Nanobody design against Gp048

The starting design is a 123-residue nanobody modelled against Gp048, with CDR2 and nearby framework lying on the target's helices and CDR3 reaching a neighboring strand. Structures and outcomes alike are computed predictions, not laboratory measurements. Numbering runs sequentially along each chain and follows no antibody scheme.

Target sequence: MTDKVEQLIQEKNLTAPRITPEHIDSVIVDETYTVLPSGKVMVCELILKNGFSVRGESSCVSIENFDRDIGILVSRRNAVDQIWQLEGYLLQQRLHEEAEANDLVASLGGDDCEGCKI

Starting nanobody: QVQLQESGGGLVQPGGSLRLSCAASGDGFSNYDVGWYRQAPGHQRELVAVKFTTGSSYYTESVKGRFTISRDNARKMVYLQMNSLKPEDTAVYYCNALDPNSGRYYSPDDNYWGQGTQVTVSS

The predicted pose of the binder on its target:
Amino acid sequence: MTDKVEQLIQEKNLTAPRITPEHIDSVIVDETYTVLPSGKVMVCELILKNGFSVRGESSCVSIENFDRDIGILVSRRNAVDQIWQLEGYLLQQRLHEEAEANDLVASLGGDDCEGCKI
Amino acid sequence: QVQLQESGGGLVQPGGSLRLSCAASGDGFSNYDVGWYRQAPGHQRELVAVKFTTGSSYYTESVKGRFTISRDNARKMVYLQMNSLKPEDTAVYYCNALDPNSGRYYSPDDNYWGQGTQVTVSS
Repeated sequence: MTDKVEQLIQEKNLTAPRITPEHIDSVIVDETYTVLPSGKVMVCELILKNGFSVRGESSCVSIENFDRDIGILVSRRNAVDQIWQLEGYLLQQRLHEEAEANDLVASLGGDDCEGCKI
Repeated sequence: QVQLQESGGGLVQPGGSLRLSCAASGDGFSNYDVGWYRQAPGHQRELVAVKFTTGSSYYTESVKGRFTISRDNARKMVYLQMNSLKPEDTAVYYCNALDPNSGRYYSPDDNYWGQGTQVTVSS
């Protein structure tokens, strides 16, 4: 799935700004893992560079199938999915703000207004 | 279903490097979270590193900065570059693939394991 999507991006020459896995990894500054009292649920909390946090969870149905390391994998993946959504929103917001700034510069009388560029 | 085969283990001096490889066969490799576990004699198997389907990575604390995981979905390969090796890194290293289709719920049937490759770091 991820490999297929990246392949399609290159084949279709889709080079507009996007969120990369390297960027997602770069914003995580701490991670913790907590097993809840049932013994079947793990919660991952990821602390982000700006102080915000996201969480993801994992569970098994039967307590005999609990595995700490698989719990880490599943809960972290689910926490990282939250970061992708947040970063997507931030990128879209930044592009919107850039477009508004460019429209303002154009409306003030020229592409080459020195000192008007933001 | 996926089948996994590790290679690249061996004997190395402290401070040295090794690169482990894991070849996958079967369908759906790009849909699995893939990674490496290790087991030293007398210890439980422990998670070392994962490359998620999204491209994000996880490393256990003791290997951060020394090990780098990568994957090549087109070739169905997983790699673990191990630098600055220490005697405590001595273990059998296992490739793993986890099917994330259950979302936040998992079962033993979601995991596929290789047969392991020995890494020995002499003191």

Binder Leu47, Val50, Phe52 and Leu98 gather around target Leu73, while binder Asp33 forms a salt bridge with Arg77 on the same helix. Binder Arg104 and Tyr106 pair their backbones with the target's strand at Ser59. Each design below is compared with the incumbent, the best design so far.

1. Ser56→Gly, in CDR2, ranks worse. The serine hydrogen-bonds to target Asp25, whereas glycine holds that residue only through its backbone, and binder Thr54 loses its packing on target Trp84. A side chain here probably helps seat the loop.

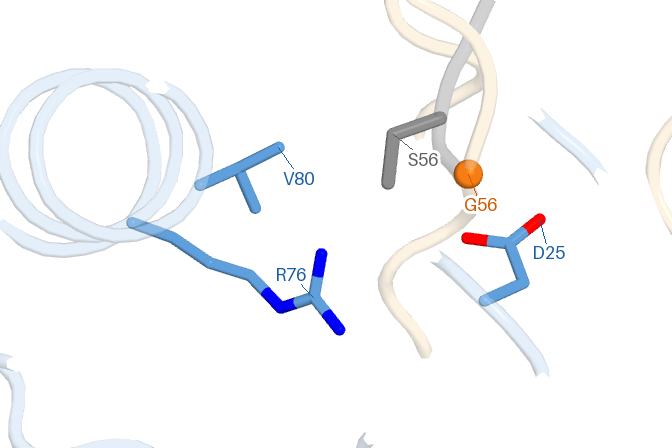
Ser56→Gly near target Asp25, Arg76 and Val80, with the old side chain gray, the new one orange and target residues blue. Throughout, dashed lines are the polar contacts of just the one model drawn; the text counts only contacts that most of the models share.

2. Gly55→Met, also in CDR2, leaves the prediction about level. Glycine only grazes target Pro21 and Asp25, and methionine packs on Pro21. The added nonpolar contact brings no evident benefit, so glycine stays.

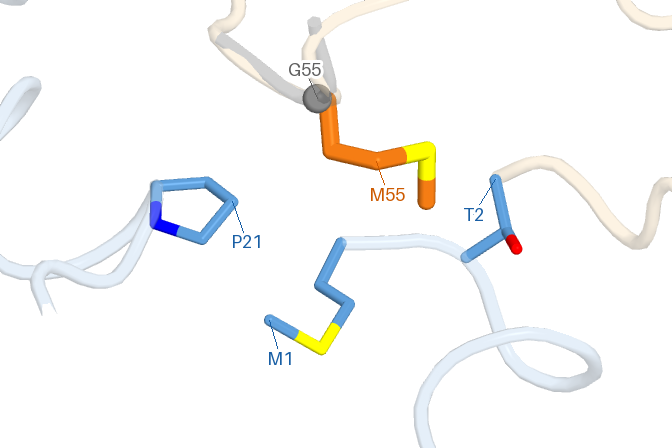
Gly55→Met beside target Met1, Thr2 and Pro21.

3. Leu98→Phe, in CDR3, is predicted to bind better. Leucine covers target Ile70 and Leu73, and the broader ring also reaches Val74, plausibly filling this hydrophobic helix face more fully. Binder Thr53 gains a hydrogen bond to target Arg77, although binder Leu47 comes off target Leu73 and binder Thr54 off target Trp84. This design becomes the incumbent.

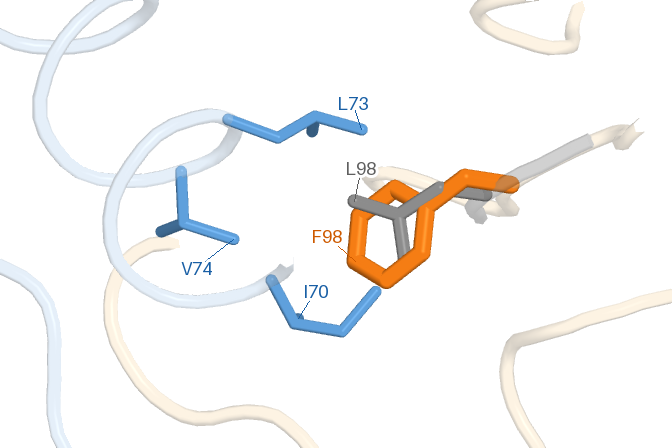
Leu98→Phe against target Ile70, Leu73 and Val74.

4. Phe98→Tyr makes no clear difference to the ranking. Tyrosine keeps target Leu73 and Val74 but loses Ile70, while binder Thr54 regains target Trp84. The site seems to tolerate a hydroxyl on the ring without rewarding it, and phenylalanine remains.

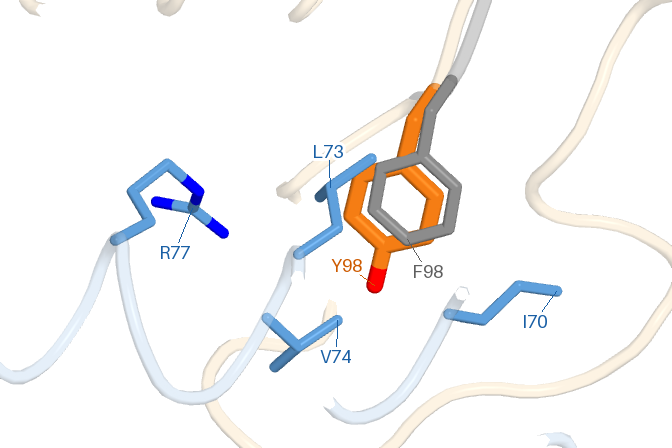
Phe98→Tyr with target Ile70, Leu73, Val74 and Arg77.

5. Thr54→Ser, in CDR2, comes out ahead in the prediction. The incumbent's threonine merely brushes target Pro21 and Trp84, whereas serine packs on Trp84, perhaps because shedding a methyl lets the loop settle closer. Binder Asp33 gains packing on target Arg77, and binder Phe98 slips off target Ile70. Ser54 is carried forward with Phe98.

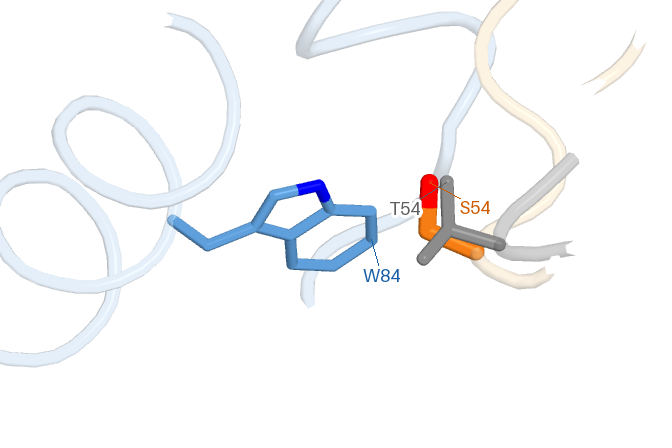
Thr54→Ser next to target Trp84.

6. Pro108→Asp, in CDR3, is computed to be unfavorable. Proline rests on target Asn65, but aspartate finds no stable partner, and the return of binder Phe98 to target Ile70 does not compensate. The loop may miss proline's rigidity, or the new negative charge may sit poorly near target Asp67.

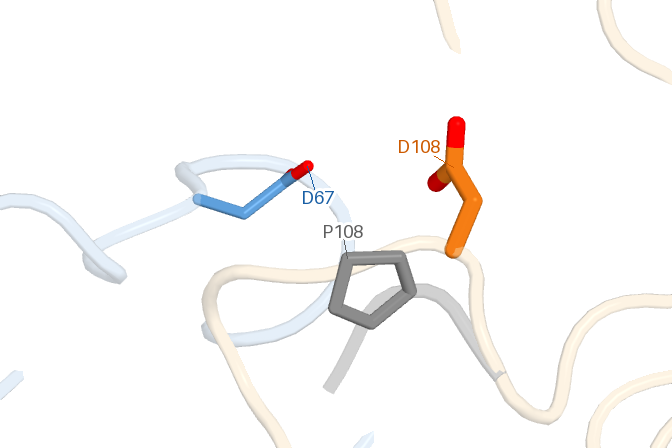
Pro108→Asp near target Asp67, with the old binder laid onto the new pose.

7. Ser54→Tyr ranks far worse. The large ring packs on target Arg77 and Val80 in place of Trp84. Binder Asp33 and Phe52 both lose their packing on target Arg77, and binder Leu47 leaves target Ile72. Despite gains elsewhere, including a hydrogen bond from binder Ser56 to target Arg76, the bulk appears to unsettle its neighbors.

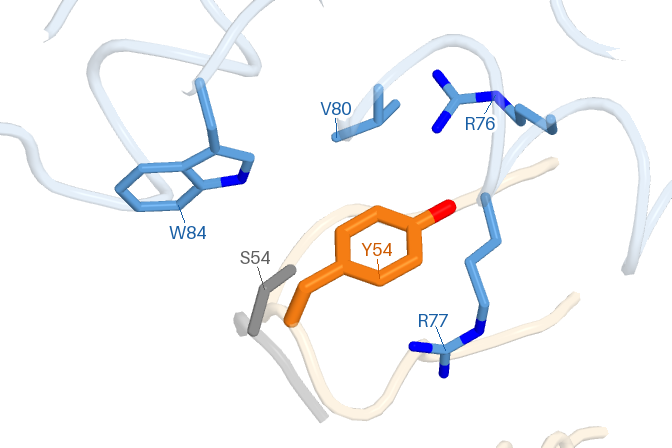
Ser54→Tyr among target Arg76, Arg77, Val80 and Trp84.

8. Tyr106→Leu, in CDR3, is expected to reduce affinity sharply. Tyrosine lies between the target's Ser58–Cys60 stretch and its helical Ile70, Gly71 and Val74, pairing backbones with Ser59 and hydrogen-bonding to the backbone of Asp67. With leucine, the binder cannot be placed reliably. A shorter side chain without a hydroxyl probably cannot bridge strand and helix.

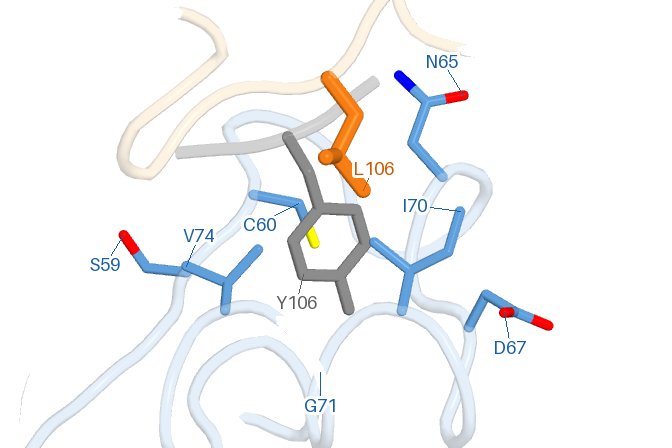
Tyr106→Leu with target Ser59, Cys60, Asn65, Asp67, Ile70, Gly71 and Val74.

9. Tyr105→Glu, one position earlier, comes out behind in the prediction. Tyrosine packs on target Ser59, while glutamate only skims Ser59 and Val61. Binder Tyr58 picks up target Glu31 and binder Phe98 target Ile70, but a flexible, charged side chain seems a poor substitute for a flat ring over the strand.

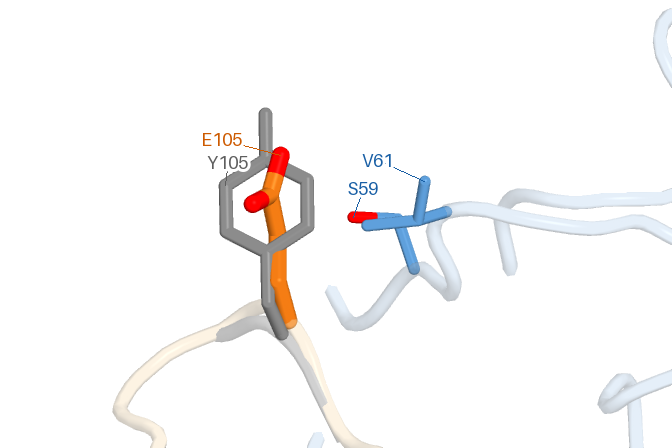
Tyr105→Glu beside target Ser59 and Val61.

10. Phe52→Pro, in CDR2, is predicted to bind much worse. Phenylalanine lies across target Leu73, Arg76 and Arg77, and the proline design has no dependable pose. Proline removes the ring and constrains the backbone, and either could be responsible.

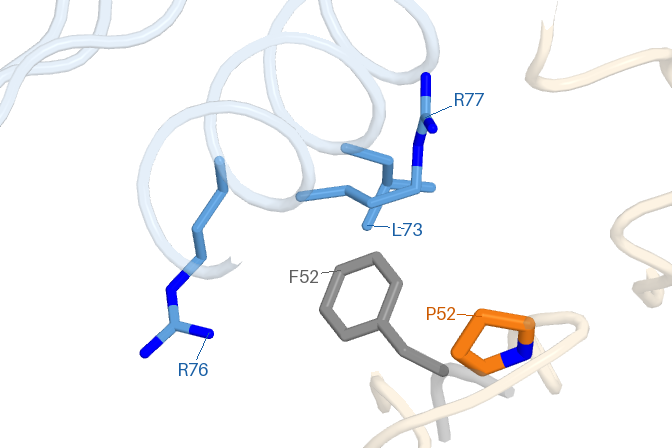
Phe52→Pro at target Leu73, Arg76 and Arg77.

11. Phe52→Leu is computed to be strongly unfavorable. Again the docking is uncertain, although leucine is hydrophobic and lacks proline's backbone constraint. Together, these replacements suggest that the ring itself matters, offering a broad face to target Leu73 and the long arginine side chains.

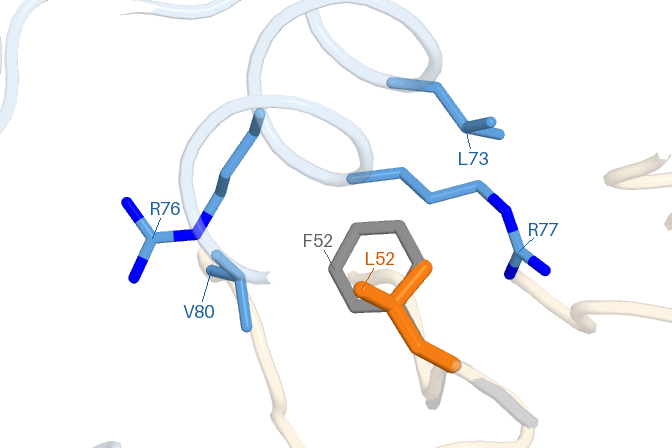
Phe52→Leu near target Leu73, Arg76, Arg77 and Val80, with the variant laid onto the earlier design's pose.

12. Phe98→Thr falls far behind in the prediction. The incumbent's ring covers target Leu73 and Val74, but threonine reaches only Leu73. Target Arg77 also loses its packing with binder Asp33 and its hydrogen bond with binder Thr53. A small, polar residue likely leaves the hydrophobic patch underfilled.

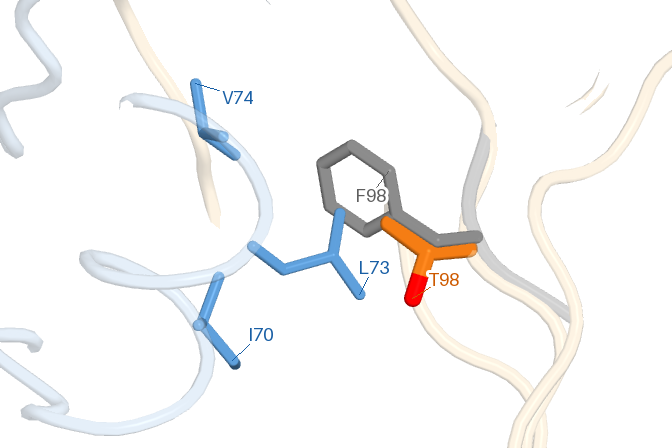
Phe98→Thr facing target Ile70, Leu73 and Val74.

13. Phe98→Tyr, this time alongside Ser54, ranks about the same as the incumbent. Both rings pack on target Leu73 and Val74, which supports the inference that aromatic shape matters more than the hydroxyl. Phenylalanine is retained.

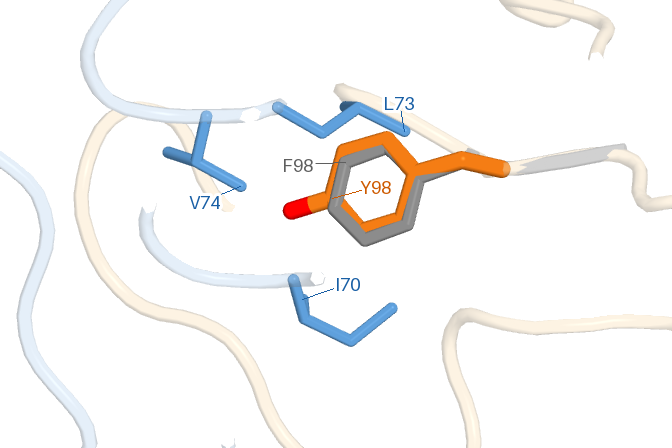
Phe98→Tyr over target Ile70, Leu73 and Val74.

14. Tyr58→Gly, in CDR2, is expected to reduce affinity greatly. Tyrosine packs on target Ile72 and Arg76, and without it the prediction settles on no reliable arrangement. Glycine presumably leaves that side of the helix uncovered and may also loosen the binder's backbone.

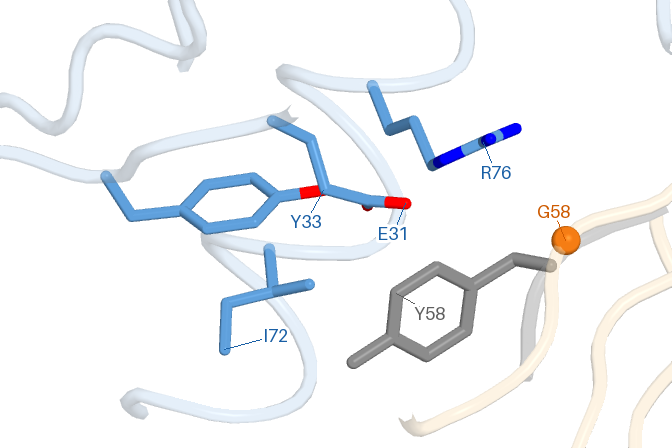
Tyr58→Gly with target Glu31, Tyr33, Ile72 and Arg76.

15. Ser56→Thr is expected to enhance affinity. Serine's hydrogen bond to target Asp25 gives way to packing on target Pro21, Ile24, Asp25, Val80 and Trp84, and binder Phe98 regains target Ile70. The extra methyl appears to fill a largely nonpolar recess between helices, consistent with glycine's poorer showing here. Thr56 joins Ser54 and Phe98 in the incumbent.

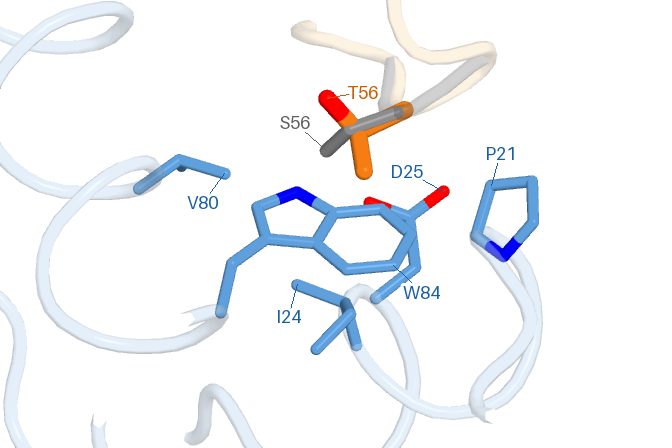
Ser56→Thr among target Pro21, Ile24, Asp25, Val80 and Trp84.

16. Ser57→Thr, next along CDR2, is computed to be roughly neutral. Both residues make backbone hydrogen bonds to target Asp25 and Arg76, and threonine adds a side-chain bond to Asp25. The backbone probably does most of the work, and serine stays.

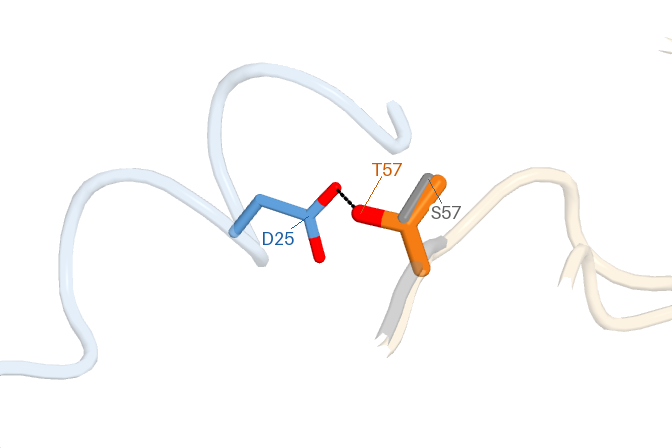
Ser57→Thr beside target Asp25.

17. Phe98→Ile is predicted to bind far worse. Of target Ile70, Leu73 and Val74, isoleucine keeps only Leu73. Binder Thr53 loses its bond to target Arg77 and binder Thr56 leaves target Trp84, despite new CDR3 contacts with target Gly71 and Arg77. Hydrophobicity alone seems insufficient: like threonine, isoleucine branches near the backbone and covers less of the helix than a ring.

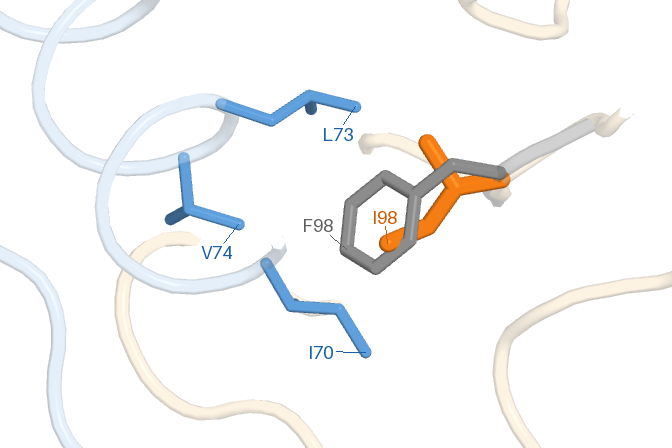
Phe98→Ile against target Ile70, Leu73 and Val74.

The best design overall is design 15, carrying Thr54→Ser, Ser56→Thr and Leu98→Phe. It ranks far better than the start, and its interface is predicted with confidence.

Final nanobody: QVQLQESGGGLVQPGGSLRLSCAASGDGFSNYDVGWYRQAPGHQRELVAVKFTSGTSYYTESVKGRFTISRDNARKMVYLQMNSLKPEDTAVYYCNAFDPNSGRYYSPDDNYWGQGTQVTVSS

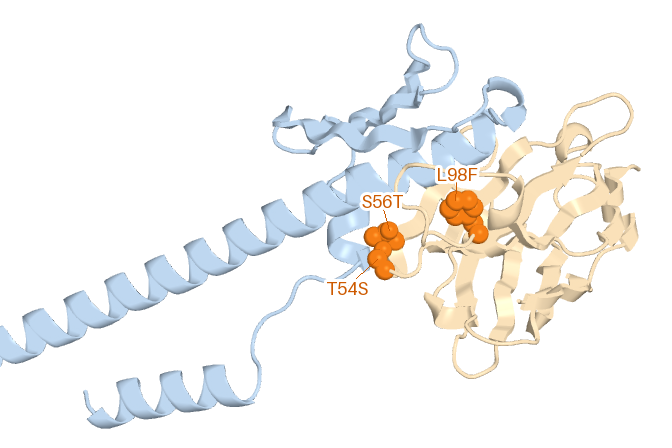
The whole final complex, with the target pale blue, the binder pale orange and side chains that differ from the start as orange spheres.

Against Gp048, the predictions favor aromatic cover for the target helix running from Ile70 to Arg77. On the binder, that means Phe52, Tyr58, phenylalanine or tyrosine at 98, and Tyr106 spanning helix and strand, supported by Tyr105 and Pro108. Near target Trp84 they favor small side chains: serine at binder position 54 and threonine at 56. The modelled interface also retains backbone hydrogen bonds at target Asp25, Ser59 and Arg76, and salt bridges from binder Asp33, Lys64 and Arg104 to target Arg77, Glu31 and Glu57 respectively, though those charged binder residues are never varied.

The predictions argue against giving up the rings at binder positions 52, 58, 98 and 106, and against a bulky residue at 54, glycine at 56 or acidic residues at 105 and 108. Extra contact from methionine at 55 or threonine at 57 brings no clear computed gain.